Target, a Stage 0 sporulation protein A homolog from the Terrabacteria group: MASKQRILIVDDDENIAELISLYLTKECYETKIVYDGESALSELSVFKPNLILLDLMLPGIDGYQVCREIRKNNNVPIIMLSAKGETFDKVLGLELGADDYIIKPFETKEMVARVKAVLRRYHMPQSIGVDSSNAKCVNYPDLSINLDNYSVNYMGKNVEMPPKELELLYFLASAPNQVFTREQLLDNIWGYEYIGDTRTVDVHIKRIREKIKDHAHWNIETVWGIGYKFVTK

Starting binder, a nanobody: QVQLVESGGGLVQAEGSLRLSCLVSGDAFRLYPMGWYRQAPGKQREFVARINMVDITHYADSVRGRFTISKDNSKKTLYLQMGSLQPEDTAVYYCRLRIGGDYWGQGTQVTVSS

Co-folded model of the target and the binder:
Amino acid sequence: MASKQRILIVDDDENIAELISLYLTKECYETKIVYDGESALSELSVFKPNLILLDLMLPGIDGYQVCREIRKNNNVPIIMLSAKGETFDKVLGLELGADDYIIKPFETKEMVARVKAVLRRYHMPQSIGVDSSNAKCVNYPDLSINLDNYSVNYMGKNVEMPPKELELLYFLASAPNQVFTREQLLDNIWGYEYIGDTRTVDVHIKRIREKIKDHAHWNIETVWGIGYKFVTK
Amino acid sequence: QVQLVESGGGLVQAEGSLRLSCLVSGDAFRLYPMGWYRQAPGKQREFVARINMVDITHYADSVRGRFTISKDNSKKTLYLQMGSLQPEDTAVYYCRLRIGGDYWGQGTQVTVSS
Repeated sequence: MASKQRILIVDDDENIAELISLYLTKECYETKIVYDGESALSELSVFKPNLILLDLMLPGIDGYQVCREIRKNNNVPIIMLSAKGETFDKVLGLELGADDYIIKPFETKEMVARVKAVLRRYHMPQSIGVDSSNAKCVNYPDLSINLDNYSVNYMGKNVEMPPKELELLYFLASAPNQVFTREQLLDNIWGYEYIGDTRTVDVHIKRIREKIKDHAHWNIETVWGIGYKFVTK
Repeated sequence: QVQLVESGGGLVQAEGSLRLSCLVSGDAFRLYPMGWYRQAPGKQREFVARINMVDITHYADSVRGRFTISKDNSKKTLYLQMGSLQPEDTAVYYCRLRIGGDYWGQGTQVTVSS
């Protein structure tokens, strides 16, 4: 029996909540919508969500108060939703224990990607036990990427990659279905001290694609006008 | 607004150890790469170490093998464990984060005596 991860959606705007639910359900998540903070707190023990999307502007207790109450006894990941033009205290939200935030209006694909990234990190297996490698390693069908020994196995064969190509591939594959801008990729792989052109990222993606072709279950996707993501299917 | 606060600096004998901490206010801690930099008297600020969102680390050649960068997401703290310290490591150490703007801590002084 397949078990779906459960996502609690807390937003008093019915149209936004139903849009979020629609797209998360398409990604095989089970969703529940509540429209105020008190209901969100009640649903923690009933629905037992694996992640909460929490609007800051709620009737009754607001999203900051809800986050504070949840964190007294629960580590469930929380992504806060904030409207453009609202006074948003990002520092306060994160100090209260939120794991990420999204500003409305948002791309639904970005929202889904952030949910997946947070769930993966929160549920990422600790290295104790079965896979005692503690290695920085990512596995997909016909693709294994090992940063500790700088190896890539693709379709059963080792593939030679320069360090920056391997780091870029590992980075994207470690955060699947999340769009990264060229600037974000440059900062994460080459660092803040790198002064070169963001087209460096494009060159490295091209070189990776020459070695690692699209696969039925994953590929590196160009998100035109934005950047790149590693897509899983 | 993001605020970075360093601590852990001080005076230490050569071959000694120190651990620097950088407390970060804000969600950027998990989302963006962070780094340590240092500036010795009369010199330009130089890169020391960085760690990115997926824990890939890089070090300046001068500190490789002696320093270790790490982070604790639950405490929103970036660390620099400094071992085998030498007088040449004497500097003000800064943590750095870039989100829209470039954010630096106030710096913490490390002095290594012979």

The site spans helices and loops of the target. It offers an aromatic patch at Tyr170 and Phe171, the neighboring Glu167, and a stretch from Asp187 to Glu193 that includes Tyr192. Numbering runs sequentially along each chain, without an antibody scheme, and every residue numbered above 114 belongs to the target.

All structures and changes in binding here come from computation, not measurement. Each mutant is made from the baseline, the best design up to that point, and compared with it.

## Mutant 1: positions 33 and 96

Q: The binder's Pro33, in CDR1, rests against the target's Asp187, Asn188 and Tyr192, and its backbone hydrogen-bonds to Tyr192. Arg96, in CDR3, also touches Tyr192. Where do Pro33 to Ala and Arg96 to Lys land the design relative to the baseline?

A: Far below it, with no reliable pose predicted. Alanine lacks proline's rigid ring and lysine lacks arginine's flat head, so either could loosen the fit around Tyr192.

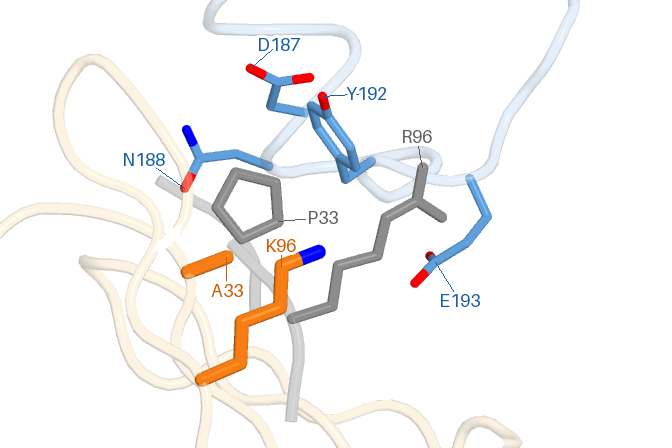
Pro33 to Ala and Arg96 to Lys near Asp187, Asn188, Tyr192 and Glu193, with old side chains gray, new ones orange and target residues blue. Here and below, any dashes link polar atoms that lie close in one sampled model; the description keeps to bonds found in a majority of the models.

## Mutant 2: position 54

Q: Val54, in CDR2, lies against Tyr170, Phe171 and Ser174. Would Val54 to Tyr be expected to raise or lower binding?

A: Lower it sharply, most likely. No convincing complex emerges, perhaps because a spot that suits valine has no room for a large ring.

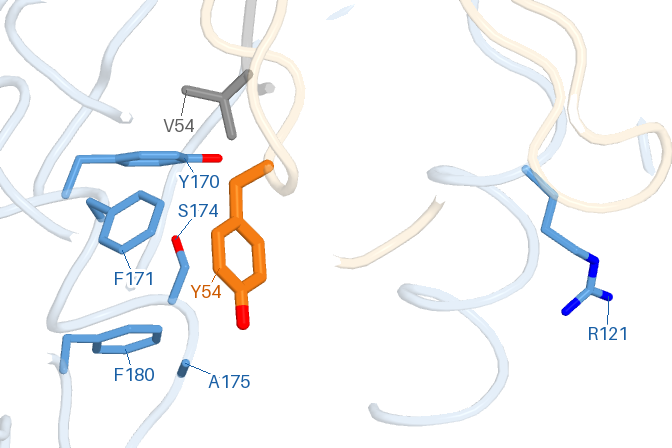
Val54 to Tyr beside Tyr170, Phe171 and Ser174.

## Mutant 3: positions 56 and 58

Q: In CDR2, Ile56 touches Leu147, Glu167 and Tyr170, while His58 hydrogen-bonds to Glu167. Would adopting Ile56 to Met and His58 to Tyr improve the predicted binding?

A: Yes, and this mutant becomes the baseline. Met56 keeps isoleucine's partners and also reaches Phe171 and Ile189. Tyr58 retains the hydrogen bond and now presses against Glu167 too. The pose shifts, taking Val54 off Tyr170. Fuller packing probably explains the gain, though neither substitution can claim it alone.

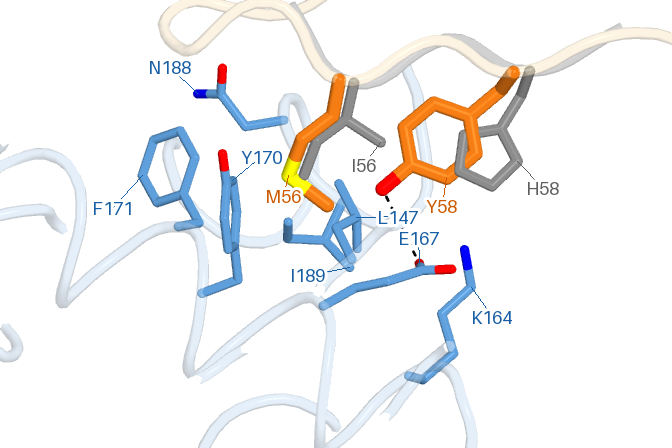
Ile56 to Met and His58 to Tyr among Leu147, Glu167, Tyr170, Phe171 and Ile189.

## Mutant 4: positions 55 and 56

Q: Asp55 hydrogen-bonds to Lys136 through its own backbone, and Met56 spans Leu147, Glu167, Tyr170, Phe171 and Ile189. How does a mutant with Asp55 to Gly and Met56 to Leu compare with the baseline?

A: It is predicted to fall below it. Gly55 preserves the backbone bond, but Leu56 misses Phe171 and Ile189, and the pose shifts to return Val54 to Tyr170. Branched leucine seems to lack methionine's reach, although glycine may also loosen the loop.

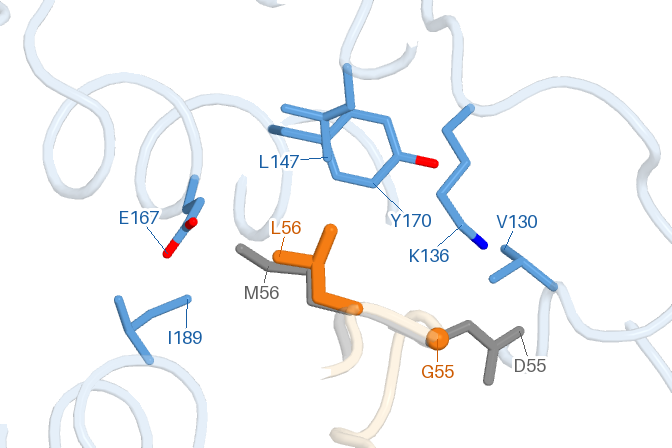
Met56 to Leu and Asp55 to Gly near Lys136, Leu147, Glu167 and Tyr170, with the old binder laid onto the new pose.

## Mutant 5: positions 52, 54, 96 and 97

Q: Asn52, in CDR2, touches Phe171 and Asn188 and hydrogen-bonds to the Asn188 backbone. Val54 meets Phe171 and Ser174, Arg96 contacts Tyr192 and now forms a salt bridge with Glu193, and Leu97 grazes Tyr192. Should Asn52 to Arg, Val54 to Leu, Arg96 to Lys and Leu97 to Tyr raise or lower predicted binding?

A: Lower it greatly, leaving no trustworthy pose. Three of the side chains grow, so crowding is plausible, but this mutant cannot single out a cause.

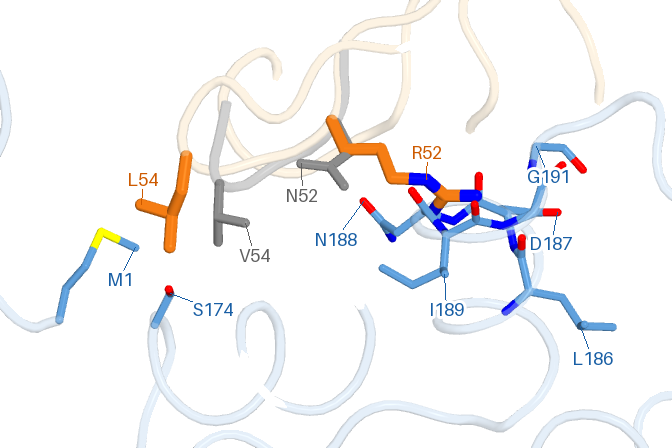
Asn52 to Arg and Val54 to Leu near Ser174, Asn188 and Ile189, with the mutant laid onto the earlier pose.

## Mutant 6: position 52

Q: Asn52 sits against Phe171 and bonds to the backbone of Asn188. Would Asn52 to Arg alone give a better predicted binder?

A: No, it is a severe setback, again without a credible pose. Long, charged arginine probably cannot fit where the compact amide bonds. This substitution could by itself account for the previous result.

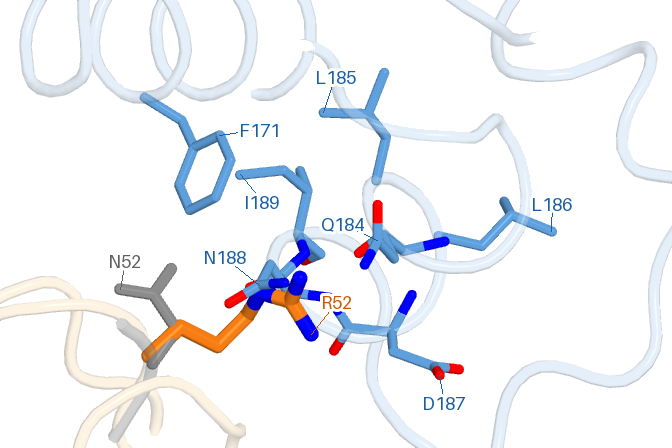
Asn52 to Arg near Phe171, Asn188 and Ile189, with the mutant laid onto the earlier pose.

## Mutant 7: positions 55, 58, 96 and 97

Q: Asp55 makes its backbone bond to Lys136, Tyr58 bonds to and leans on Glu167, Arg96 engages Tyr192 and Glu193, and Leu97 brushes Tyr192. Where do Asp55 to Ala, Tyr58 to Arg, Arg96 to Leu and Leu97 to Ile place the design?

A: Far below the baseline in the predictions. Ala55 and Ile97 keep the old contacts. Arg58 forms a salt bridge with Glu167 but sits near the positive Lys164, while Leu96 stays on Tyr192 and cannot pair with Glu193. Elsewhere, the binder's Arg98 gains a hydrogen bond to the Tyr192 backbone and its Arg50 loses one to the Ile189 backbone. Repulsion and the lost Glu193 pairing may outweigh the gains.

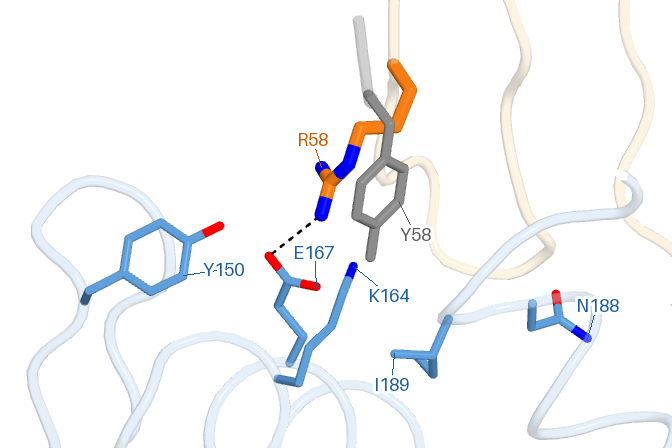
Tyr58 to Arg beside Lys164 and Glu167.

## Mutant 8: position 53

Q: Met53, in CDR2, nestles against Phe171 and Phe180, and its backbone hydrogen-bonds to Asn188. Is Met53 to Ile expected to strengthen or weaken binding?

A: Strengthen it, most likely, and Ile53 joins the baseline. The contacts are the same, so they do not explain the gain. Stiffer isoleucine may give up less freedom when it settles against the rings.

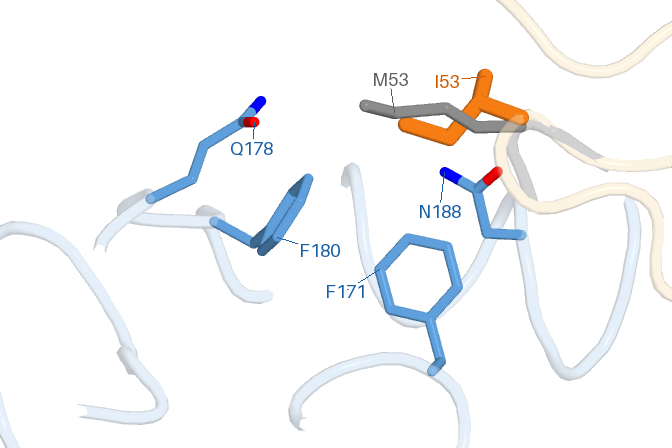
Met53 to Ile beside Phe171, Phe180 and Asn188.

## Mutant 9: position 52

Q: Asn52 still touches Phe171 and Asn188, bonding to the latter's backbone. Would trading the baseline for an Asn52 to Leu mutant improve predicted binding?

A: No, it is a large step back. Leucine touches the same partners but cannot make the hydrogen bond. The pose shifts, and Ile53 loses its own bond to Asn188. Together with the arginine result, this suggests that position 52 needs both compact size and polarity.

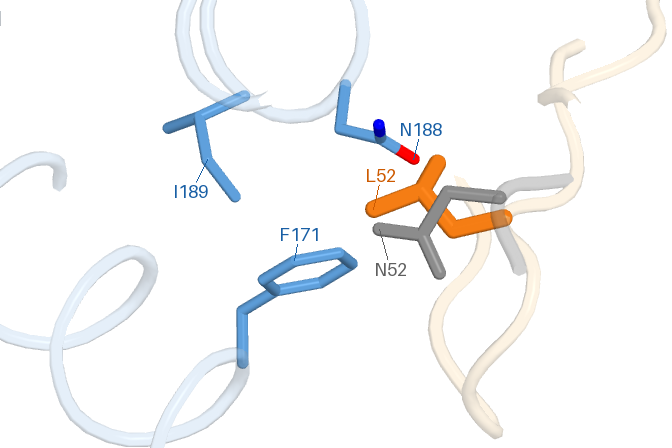
Asn52 to Leu near Phe171 and Asn188, with the old binder laid onto the new pose.

## Mutant 10: position 98

Q: Arg98, in CDR3, lies on Tyr192 and hydrogen-bonds to it through the binder's backbone. Where does Arg98 to Lys land relative to the baseline?

A: About on par in the predictions, so the baseline stays. Lys98 keeps both interactions despite a shift in pose. Presumably a backbone bond and a long hydrocarbon stem do the work, and both residues supply those.

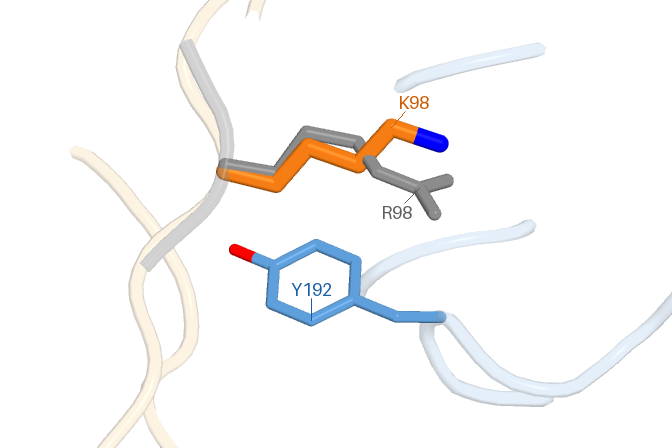
Arg98 to Lys at Tyr192, with the old binder laid onto the new pose.

## Mutant 11: positions 28, 34, 98 and 99

Q: Ala28 and Met34 in CDR1 and Ile99 in CDR3 have no stable target contact, while Arg98 holds Tyr192. Would Ala28 to Gly, Met34 to Val, Arg98 to Lys and Ile99 to Pro be expected to raise or lower binding?

A: Raise it, most likely, and all four carry forward. Lys98 holds Tyr192 as before and the others still make no lasting contact, so the interface offers no explanation. Since lysine alone makes little difference, the other substitutions may help by shaping the loops.

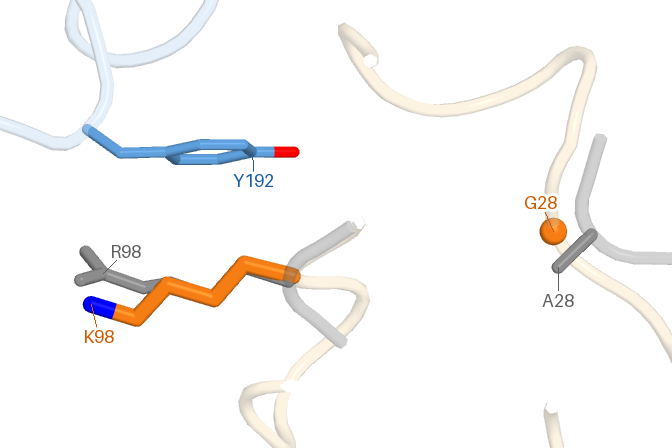
Arg98 to Lys and Ala28 to Gly, shown with Tyr192 and with the old binder laid onto the new pose.

## Mutant 12: positions 96 and 97

Q: Arg96 rests on Tyr192 and pairs with Glu193, while Leu97 only skims Tyr192. Would switching to Arg96 to Gln and Leu97 to Val improve the predicted binder?

A: No, it is a setback. Both Tyr192 contacts remain, but the pose shifts and neutral glutamine gives up the salt bridge. That loss is the likeliest cause, though valine may contribute.

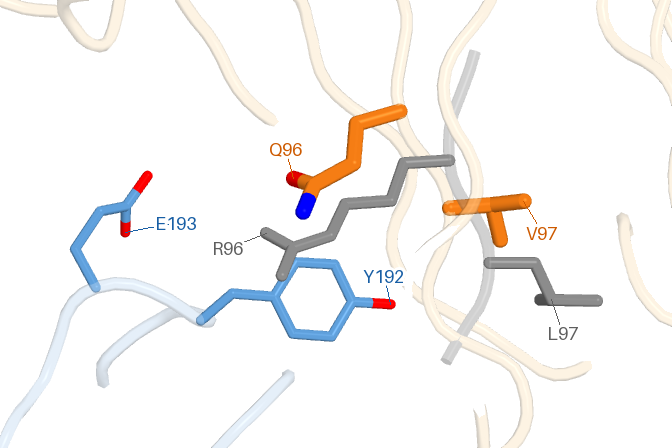
Arg96 to Gln and Leu97 to Val near Tyr192 and Glu193.

## Mutant 13: position 59

Q: Tyr59, in CDR2, makes no persistent contact with the target. How does Tyr59 to Ile stand against the baseline?

A: Roughly level in the predictions, and it is not adopted. Ile59 makes no persistent contact either, which probably explains the indifference.

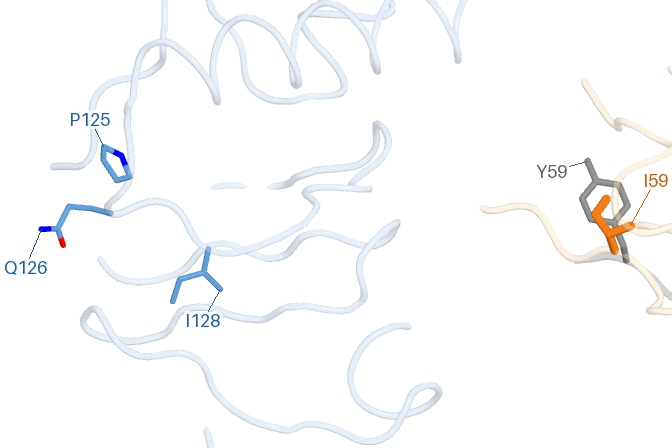
Tyr59 to Ile, shown with Pro125, Gln126 and Ile128.

## Mutant 14: positions 50 and 55

Q: Arg50, in CDR2, lies over Gly191 and forms a salt bridge with Glu193. Asp55 makes its backbone bond to Lys136. Should Arg50 to Thr and Asp55 to Asn raise or lower predicted binding?

A: Lower it, most likely. In a shifted pose, Thr50 touches Tyr192 in place of arginine's partners, and Asn55 only grazes Lys136. The missing salt bridge and backbone bond could each be responsible.

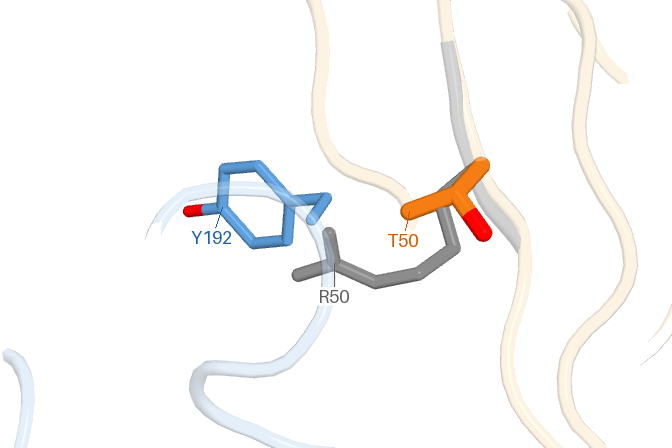
Arg50 to Thr near Tyr192, with the old binder laid onto the new pose.

## Mutant 15: positions 50 and 97

Q: Arg50 engages Gly191 and Glu193, and Leu97 lightly touches Tyr192. Would Arg50 to Ile with Leu97 to Tyr be a predicted improvement on the baseline?

A: No, it loses ground. Ile50 meets Tyr192 instead, Tyr97 finds no steady partner, and the pose moves, separating the binder's framework Phe47 from Glu193. Both uncharged replacements at position 50 lose the salt bridge, which suggests that the charge matters, though neither is tested alone.

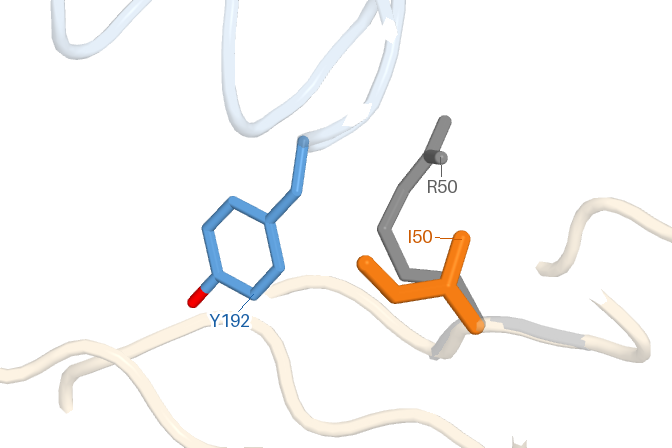
Arg50 to Ile near Tyr192, with the old binder laid onto the new pose.

## Mutant 16: positions 33, 50, 55 and 57

Q: Pro33 contacts Asp187, Asn188 and Tyr192, Arg50 meets Gly191 and Glu193, Asp55 bonds to Lys136, and Thr57 has no regular partner. Where do Pro33 to Tyr, Arg50 to Tyr, Asp55 to Ile and Thr57 to Ser leave the design?

A: Far below the baseline, with no dependable pose predicted. Two new rings may crowd the surface around Tyr192, and Glu193 loses a charged partner, but the effects cannot be separated.

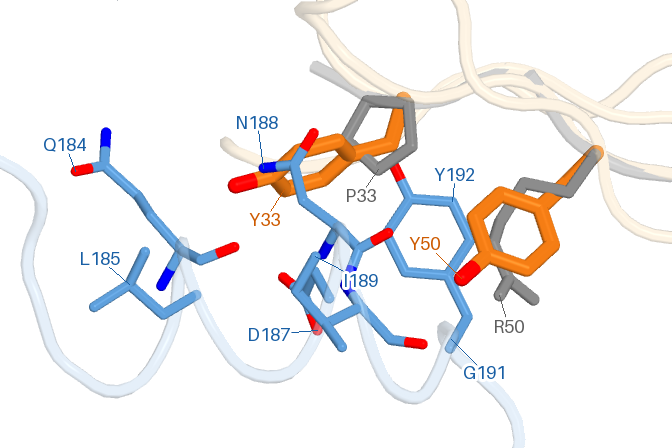
Arg50 to Tyr and Pro33 to Tyr near Asp187, Asn188, Gly191 and Tyr192, with the mutant laid onto the earlier pose.

## Mutant 17: position 33

Q: Pro33 sits against Asp187, Asn188 and Tyr192, with a backbone bond to Tyr192. Is Pro33 to Lys expected to strengthen or weaken binding?

A: Weaken it greatly, most likely. No reliable pose appears, even with the acidic Asp187 nearby. Mutants carrying alanine or tyrosine here fare similarly, so proline's shape and rigid backbone appear to matter.

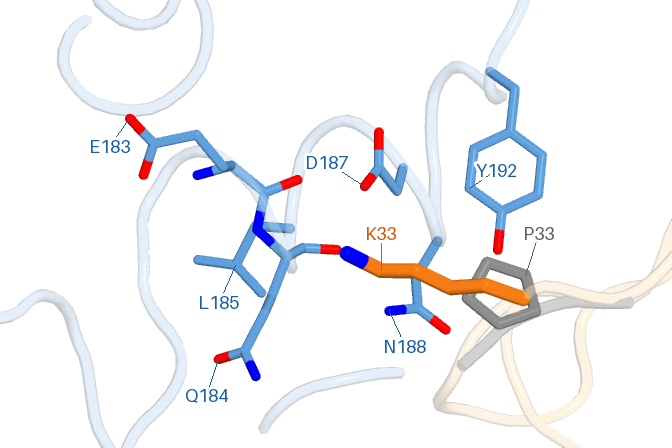
Pro33 to Lys near Asp187, Asn188 and Tyr192, with the mutant laid onto the earlier pose.

## The resulting design

The best design overall is mutant 11: QVQLVESGGGLVQAEGSLRLSCLVSGDGFRLYPVGWYRQAPGKQREFVARINIVDMTYYADSVRGRFTISKDNSKKTLYLQMGSLQPEDTAVYYCRLKPGGDYWGQGTQVTVSS

It carries Ala28 to Gly, Met34 to Val, Met53 to Ile, Ile56 to Met, His58 to Tyr, Arg98 to Lys and Ile99 to Pro. It is predicted to bind far better than the starting nanobody, with a confidently modelled interface.

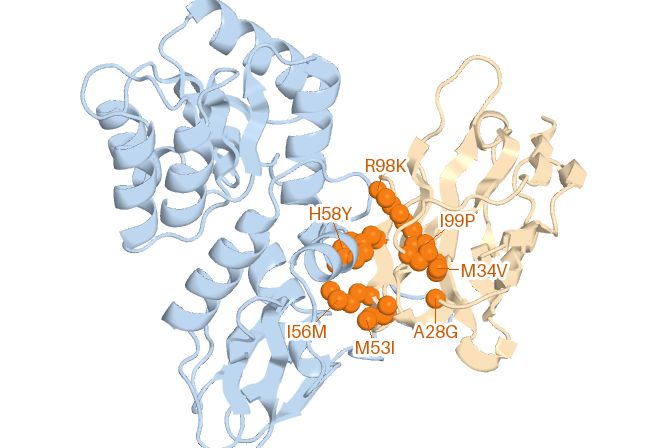
The whole final complex, with the target pale blue, the binder pale orange and side chains that differ from the start as orange spheres.

## What the target wants

The predictions favor a CDR2 that fits closely around the target's Phe171: isoleucine at 53, a small hydrophobic residue such as valine at 54, and methionine at 56 reaching to Ile189. Beside them, compact, polar Asn52 bonds to the Asn188 backbone, and Tyr58 meets Glu167 without bringing positive charge near Lys164.

Around the target's Tyr192 and Glu193, they favor proline at 33 and arginines at 50 and 96, with the binder's framework Tyr37 and Phe47 also contacting Glu193. Position 98 accepts arginine or lysine, and position 59 tolerates isoleucine.

They disfavor replacing Pro33, putting arginine or leucine at 52, placing tyrosine at 54, and making combinations that remove a salt bridge to Glu193.